Target, a glutaredoxin domain-containing protein from Chloroflexus: MAWQLTLYSAADCDDTAQTRALLHERQIVFHEHSIDHDPVAEQFVVFINGGYRSTPTLVFAAGRFKLVVTEPTEAELETALQIAAGLPPAH

Starting binder, a nanobody: QVQLVESVGGLVQPGDSLRLSCAASGPTFSRYSFAWFRQVPGKEREFVSHISSNGKTKYADSVEGRFTISRDSAKRTVYLQMNTLAPEDTAAYYCAAERRIYVDNFRIILDLSWGQGTLVTVSS

Structure prediction before any mutation:
Amino acid sequence: MAWQLTLYSAADCDDTAQTRALLHERQIVFHEHSIDHDPVAEQFVVFINGGYRSTPTLVFAAGRFKLVVTEPTEAELETALQIAAGLPPAH
Amino acid sequence: QVQLVESVGGLVQPGDSLRLSCAASGPTFSRYSFAWFRQVPGKEREFVSHISSNGKTKYADSVEGRFTISRDSAKRTVYLQMNTLAPEDTAAYYCAAERRIYVDNFRIILDLSWGQGTLVTVSS
Repeated sequence: MAWQLTLYSAADCDDTAQTRALLHERQIVFHEHSIDHDPVAEQFVVFINGGYRSTPTLVFAAGRFKLVVTEPTEAELETALQIAAGLPPAH
Repeated sequence: QVQLVESVGGLVQPGDSLRLSCAASGPTFSRYSFAWFRQVPGKEREFVSHISSNGKTKYADSVEGRFTISRDSAKRTVYLQMNTLAPEDTAAYYCAAERRIYVDNFRIILDLSWGQGTLVTVSS
């Protein structure tokens, strides 16, 4: 698989802890970016979420494709992993 | 890949109106969502407004009721109508665009682009 996972988080976001735990349980490698200290990341998160500063926001990047998963349930995370596995590798 | 060019901003007085435009070049204008952000020098860039490909809009609380985002597919242009301007609205304004597709309920983003920014000054 040729995707990379970023977890966008905010310091006071309780839902991030649950998502982080799900990712660890499934041994999924990810990078965590706090939007509190990264204005570019914050702009990205707000833009892709239609004007809402929503965390946790997961981004599976494969080349130019970015699969975005906002505040996922466990079932939504499972479906997102299946979709991410189908993303084309970077060219 | 979409390229974005904002209109020239301006110097206006409190209570004035100003309309910014953002010309988008590239294929498939109708599939893009657009947003406006602004930045006061020395402060973090903040969200102003968003318009989806379906025309749904969202505004920051500080501008709702005064600012209107719209899109014109024939002219491939996004607008920000700014009414009742106050000195607090002084900032560099940036347009942004994103193209996405959906698989089930999930978004896949294909392009993300920003304009160069344009200065709007509301005198105090």

The site on the target combines a helix bearing Phe47 and Ile48, the loop from Gly50 to Tyr52, a strand from Phe65 to Thr70, and another helix bearing Glu76, Thr79 and Ile83. Residues are numbered sequentially along each chain, without an antibody numbering scheme.

All structures here, and all gains or losses in binding, are computed rather than measured. Each variant is made from and compared with the incumbent, the best design so far.

## Variant 1

Problem: What does V103P/R107S do in the binder's CDR3 loop?

Solution: It is predicted to destabilize the complex greatly. Binder Val103 rests on target Ile83, while binder Arg107 hydrogen-bonds to target Asn49, Thr70 and the backbones of Ile48 and Val68. The variant has no reliable pose. Serine is probably too short to keep that whole network, and proline may distort the loop.

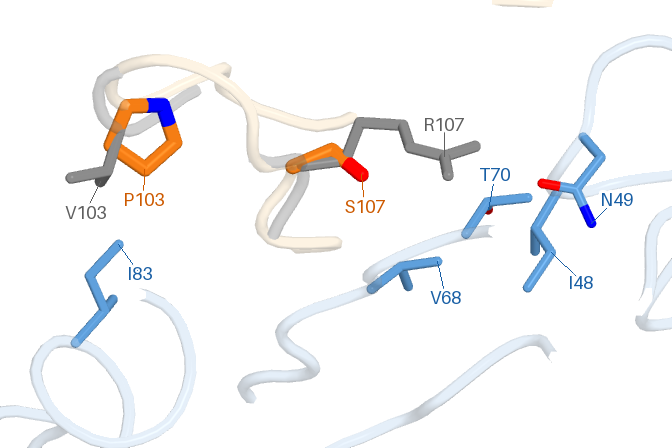
R107S and V103P, with old side chains gray, new ones orange, and target Ile48, Asn49, Val68, Thr70 and Ile83 blue. The close-ups each come from a single predicted structure, whose polar contacts are dashed; some don't hold up in repeat predictions, and the text doesn't count them.

## Variant 2

Problem: How does D104E/I109L/L110Y fare in CDR3?

Solution: Predicted binding is reduced. Binder Asp104 only grazes the target, but Ile109 lies against target Ile48 and Val68, with a backbone hydrogen bond to Lys66. Binder Leu110 meets target Phe65. Reshaping these nonpolar side chains may spoil the fit along the strand, though the variant cannot be placed with confidence.

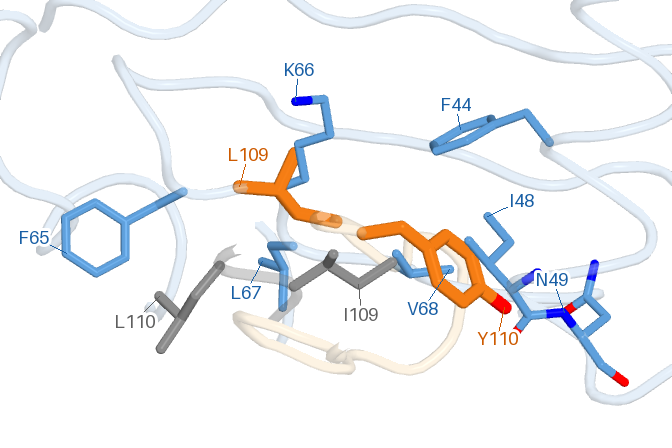
I109L and L110Y, overlaid on the earlier pose, near target Ile48, Phe65, Lys66 and Val68.

## Variant 3

Problem: What follows from I108L alone in CDR3?

Solution: The variant is predicted to bind much worse. Binder Ile108 contacts Phe65 and Leu67 on the target strand, and no dependable pose emerges with leucine. The two side chains are equal in size, but isoleucine branches nearer the backbone and favors an extended chain, which may help CDR3 pair with the strand.

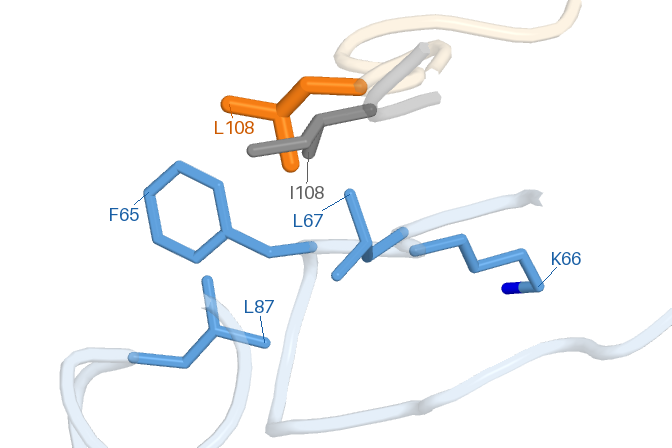
I108L beside target Phe65, Lys66, Leu67 and Leu87.

## Variant 4

Problem: How does S33A/F106Y affect binding?

Solution: Predicted binding is improved, and this variant becomes the incumbent. In CDR1, Ser33 brushes target Phe47, whereas Ala33 makes no lasting contact. In CDR3, Phe106 touches target Leu67, Val69, Glu76, Thr79 and Ile83, and Tyr106 keeps Val69, Thr79 and Ile83. A ring with a hydroxyl may suit this partly polar patch, but either mutation could supply the gain.

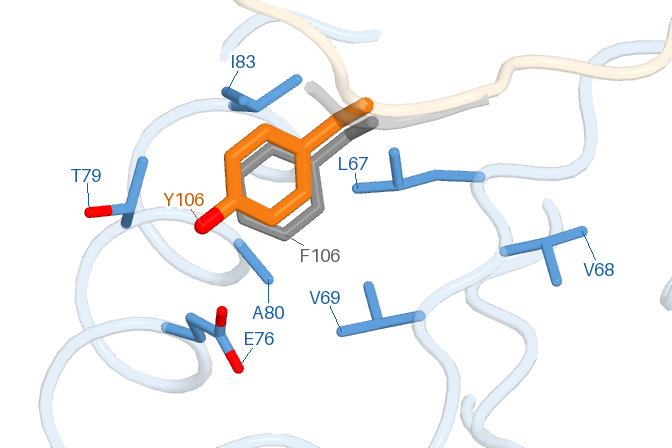
F106Y among target Leu67, Val69, Glu76, Thr79 and Ile83.

## Variant 5

Problem: What comes of A35G/K58V/I109M, one mutation in each CDR?

Solution: It is expected to reduce affinity sharply. Binder Ala35 touches target Phe47, binder Lys58 lies along the target's Gly50 to Tyr52 loop, and binder Ile109 bridges target Ile48 and Val68. Two side chains shrink and the third grows more flexible, so packing may loosen, but there is no trustworthy pose to show where.

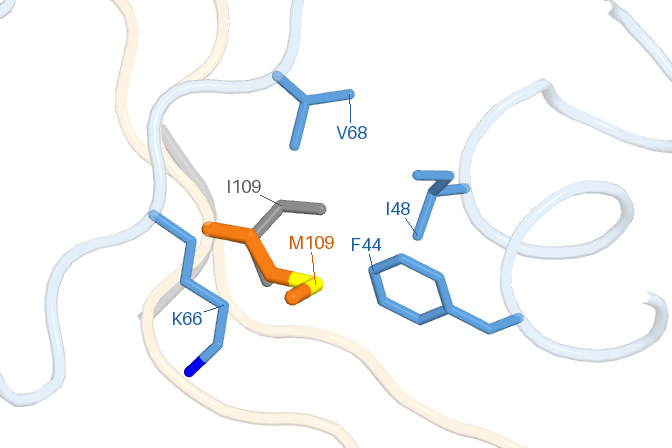
I109M near target Phe44, Ile48, Lys66 and Val68.

## Variant 6

Problem: What happens with Y106H?

Solution: It is predicted to bind worse. Like tyrosine, binder His106 contacts target Thr79 and Ile83, but it trades Val69 for Glu76. Elsewhere, binder Trp114 picks up target Gln43. The smaller, more polar ring probably covers the nonpolar surface between strand and helix less well.

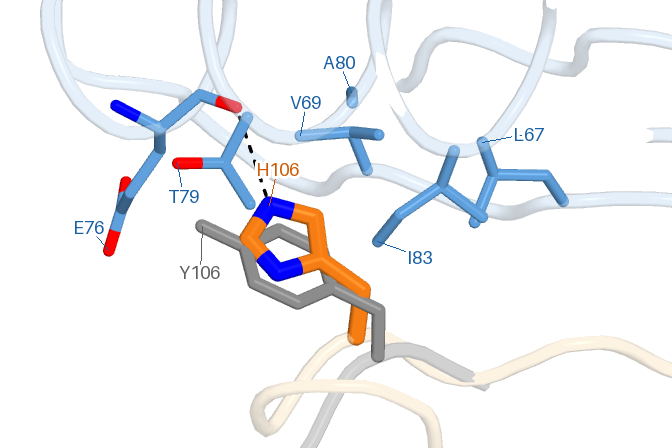
Y106H with target Val69, Glu76, Thr79 and Ile83.

## Variant 7

Problem: How does I109T compare with the incumbent?

Solution: It is predicted to destabilize the complex. Binder Thr109 keeps the backbone hydrogen bond to target Lys66 but gives up the packing against Ile48 and Val68. Binder Arg107 also loses its bond to target Thr70, while binder Trp114 gains target Gln43. Threonine branches as isoleucine does, so the missing ingredient is probably nonpolar bulk.

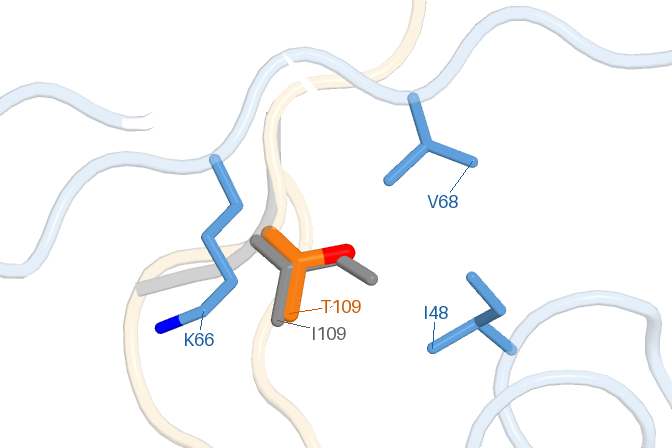
I109T beside target Ile48, Lys66 and Val68.

## Variant 8

Problem: What is the effect of A96V, at the base of CDR3?

Solution: Predicted binding is greatly reduced. Ala96 is one of several binder residues surrounding target Phe47. Valine adds two methyl groups and may crowd that ring, although the variant's pose is too uncertain to confirm a clash.

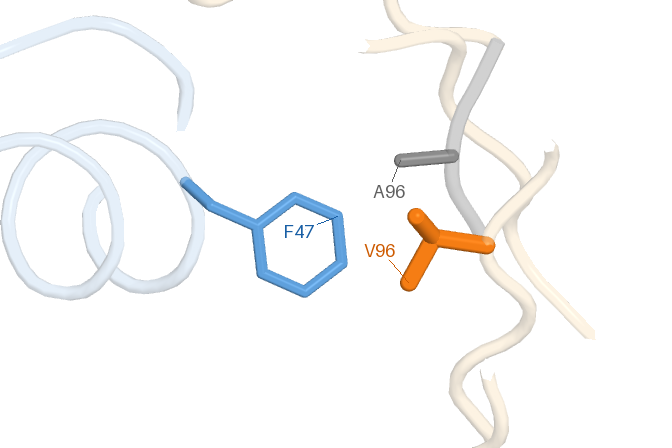
A96V next to target Phe47.

## Variant 9

Problem: Where does Y106K/I109L lead?

Solution: This pair is predicted to bind far worse, and yields no credible pose. Lysine puts a flexible, charged chain where the binder's ring covers target Val69, Thr79 and Ile83. Leucine alters the shape facing target Ile48 and Val68, as in variant 2. Either could be responsible.

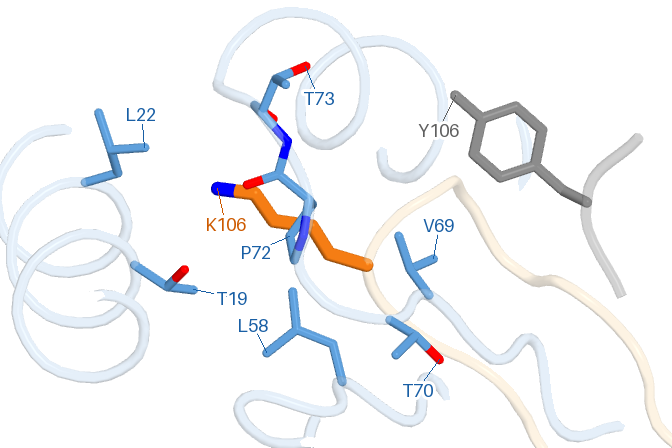
Y106K, overlaid on the earlier pose, with target Leu22, Val69, Thr70 and Pro72.

## Variant 10

Problem: What does A35L/I109D do?

Solution: A large drop in affinity is expected. The variant cannot be positioned reliably, but chemistry suggests two causes. Leucine may overfill the space where binder Ala35 meets target Phe47, and aspartate brings a charge to target Ile48 and Val68, whose nonpolar side chains cannot offset it.

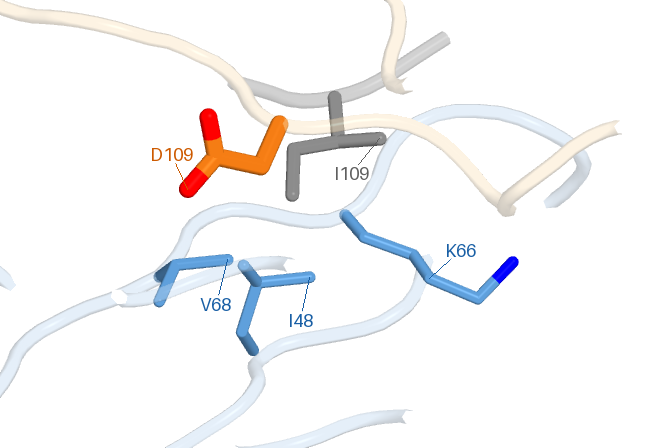
I109D, overlaid on the earlier pose, near target Ile48, Lys66 and Val68.

## Variant 11

Problem: How does the complex respond to Y106W?

Solution: The mutation is predicted to destabilize it strongly. Binder Trp106 keeps target Val69, Thr79 and Ile83 and adds Leu67, Glu76 and Ala80. Binder Trp114 gains target Gln43, but binder Val103 leaves target Ile83. The larger ring may displace its own loop, so touching more of the target need not mean fitting it better.

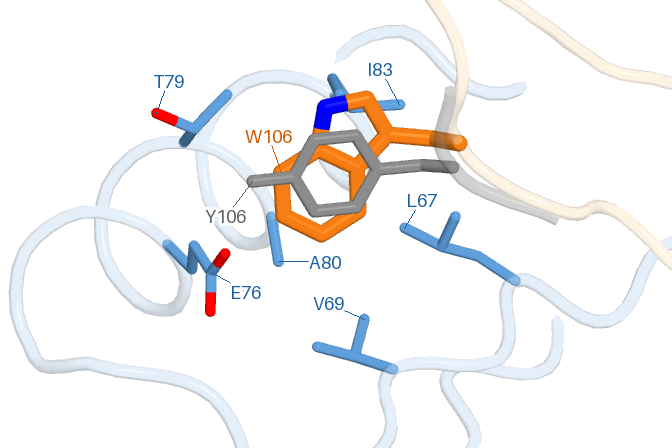
Y106W among target Leu67, Val69, Glu76, Thr79, Ala80 and Ile83.

## Variant 12

Problem: What results from I109M/L112I in CDR3?

Solution: Predicted binding is sharply reduced. In the incumbent, Ile109 sits on target Ile48 and Val68, and binder Leu112 on target Phe44 and Phe47. Both replacements remain nonpolar, which points to shape or flexibility, but no firm pose is available and the two effects are not separated here.

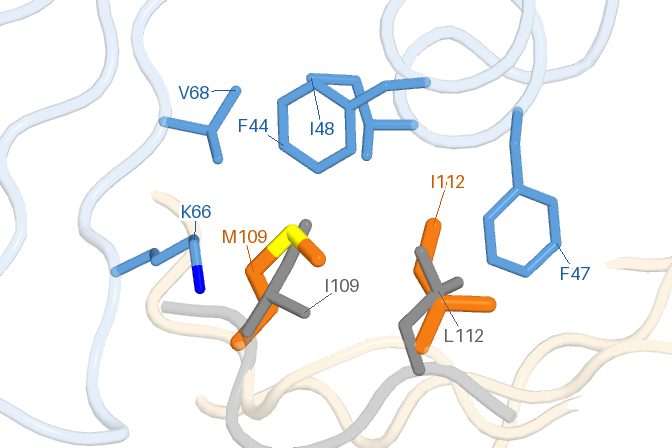
I109M and L112I with target Phe44, Phe47, Ile48 and Val68.

## Variant 13

Problem: What does K58V do by itself in CDR2?

Solution: It is expected to reduce affinity greatly. Binder Lys58 runs along target Gly50, Gly51 and Tyr52, whereas Val58 reaches only Tyr52. Lysine's long chain probably covers backbone that the glycines leave exposed. This mutation could also account for much of the result in variant 5.

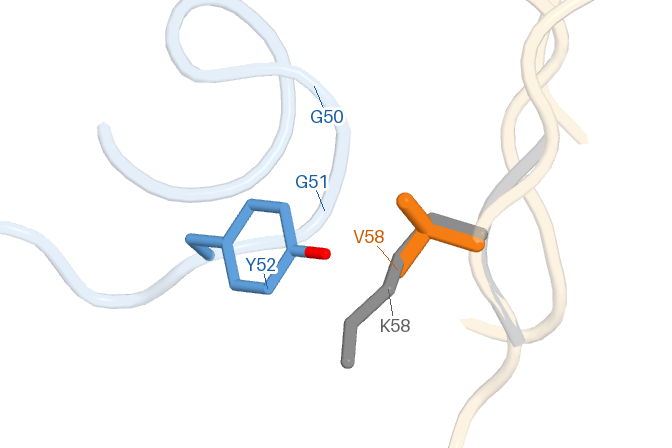
K58V beside target Gly50, Gly51 and Tyr52.

## Variant 14

Problem: How does A97N/L110Y/L112H fare in CDR3?

Solution: It is predicted to bind much worse, with no convincing placement on the target. Binder Ala97 skims target Phe47, binder Leu110 meets target Phe65, and binder Leu112 contacts target Phe44 and Phe47. The replacements bring polar groups and new shapes to these rings, and any of them might fit poorly.

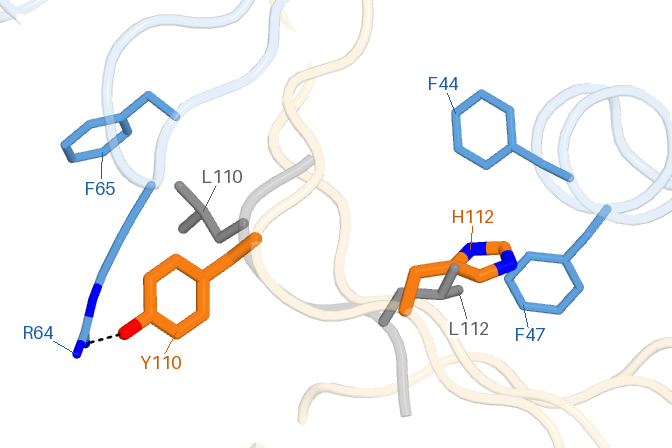
L112H and L110Y near target Phe44, Phe47, Arg64 and Phe65.

## Variant 15

Problem: What is the outcome of A96L/E98Q/I108M?

Solution: These mutations are predicted to destabilize the complex severely. Binder Ala96 and Glu98 touch target Phe47, and binder Ile108 touches target Phe65 and Leu67. The new contacts are uncertain, but variants 8 and 3 cast suspicion on enlarging position 96 and replacing Ile108.

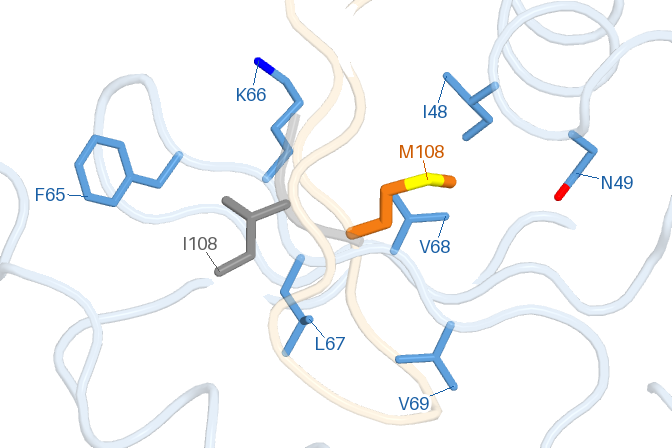
I108M, overlaid on the earlier pose, with target Phe65, Lys66, Leu67 and Val68.

## Variant 16

Problem: What does L112I do by itself?

Solution: It is expected to enhance affinity, and joins S33A/F106Y in the incumbent. Binder Ile112 keeps leucine's partners, target Phe44 and Phe47, perhaps with a better fit. Binder Trp114 gains target Gln43, but it does so in losing variants too, so the contacts do not settle the cause. In hindsight, I109M is the likely liability in variant 12.

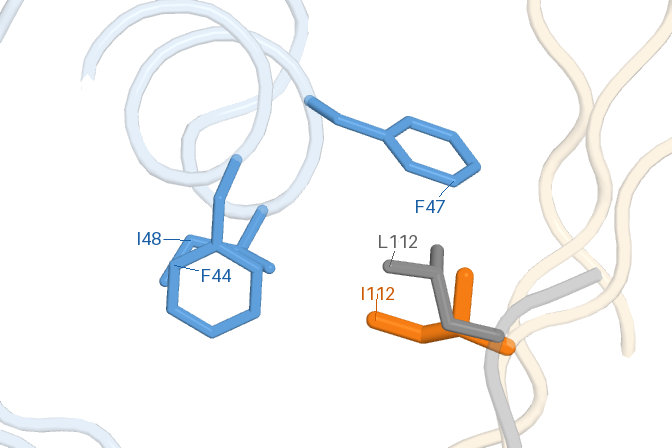
L112I beside target Phe44, Phe47 and Ile48.

## Variant 17

Problem: How does K58R/R100Q change binding?

Solution: Predicted binding is much reduced. Binder Arg58 retains lysine's contacts with target Gly51 and Tyr52 and adds a hydrogen bond to the Gly51 backbone. In CDR3, Arg100 hydrogen-bonds to the backbone of target Ile48, while Gln100 has no persistent contact. Losing that anchor is a plausible cause, though Arg58 may carry its own cost.

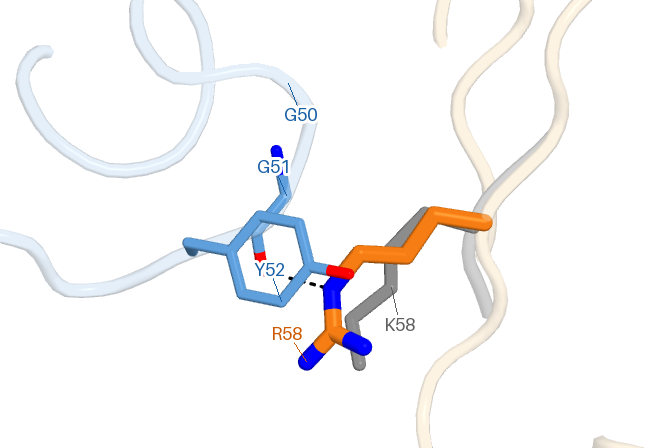
K58R alongside target Gly50, Gly51 and Tyr52.

## Variant 18

Problem: What happens with K58R/E98N/I108L?

Solution: The variant is predicted to bind far worse. Binder Arg58 again bonds to target Gly51, binder Asn98 keeps target Phe47, and binder Leu108 adds target Leu87 to Phe65 and Leu67. CDR3 gains further contacts with target Phe47, Arg64 and Lys66, while binder Arg45 stops packing against target Gln43. These contacts do not explain the loss, but I108L is a suspect, given variant 3.

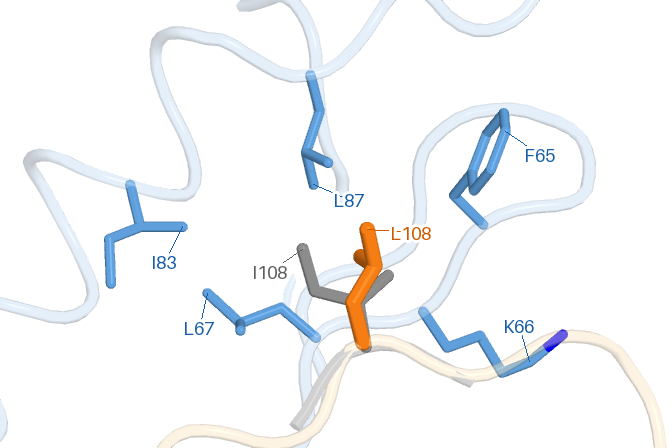
I108L with target Phe65, Leu67, Ile83 and Leu87.

## Variant 19

Problem: What follows from R31L/E98N/I112T?

Solution: It is predicted to stabilize the complex and becomes the incumbent. Position 31 in CDR1 has no steady contact before or after. Binder Asn98 and Thr112 both keep target Phe47, though Thr112 loses target Phe44.

Binder Asp111 gains a salt bridge to target Arg64, and binder Arg100 shifts its hydrogen bond from the backbone of target Ile48 to that of Phe47. Binder Arg45 and Ile109 lose packing with target Gln43 and Val68, respectively. CDR3 may settle into a more favorable polar arrangement, but no single mutation can be credited.

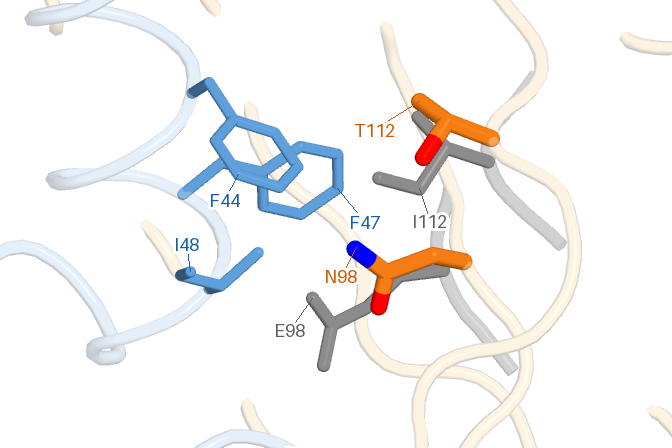
I112T and E98N near target Phe44, Phe47 and Ile48.

## What this target wants

The best design overall is variant 19, which carries R31L/S33A/E98N/F106Y/L112T relative to the start. It is predicted to bind far better than the starting nanobody, with moderate confidence in the modelled interface.

Final sequence: QVQLVESVGGLVQPGDSLRLSCAASGPTFSLYAFAWFRQVPGKEREFVSHISSNGKTKYADSVEGRFTISRDSAKRTVYLQMNTLAPEDTAAYYCAANRRIYVDNYRIILDTSWGQGTLVTVSS

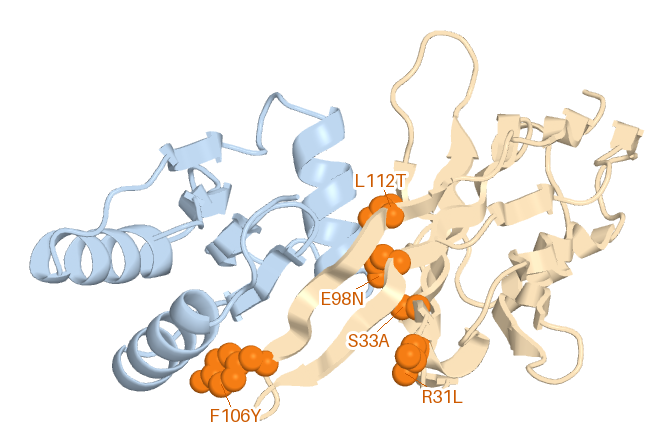
The final complex, with the target pale blue, the binder pale orange, and side chains that differ from the start as orange spheres.

Around target Phe47, the predictions favor a small alanine at binder position 96 and, less certainly, at 35. Position 112 does better with isoleucine than leucine, and accepts threonine in the company of Leu31 and Asn98.

Along the target strand, they favor isoleucine at binder positions 108 and 109, offering nonpolar packing on an extended backbone. They also support keeping the hydrogen bonds of binder Arg100 and Arg107, though neither is tested alone, and binder Asp111 may help by pairing with target Arg64.

At the flanks, they favor a six-membered aromatic ring at binder position 106, facing target Val69, Thr79 and Ile83, and the long binder Lys58 against the target's glycine loop. They argue against histidine or tryptophan at 106, valine at 58, added bulk at 96, leucine at 108 and polar side chains at 109.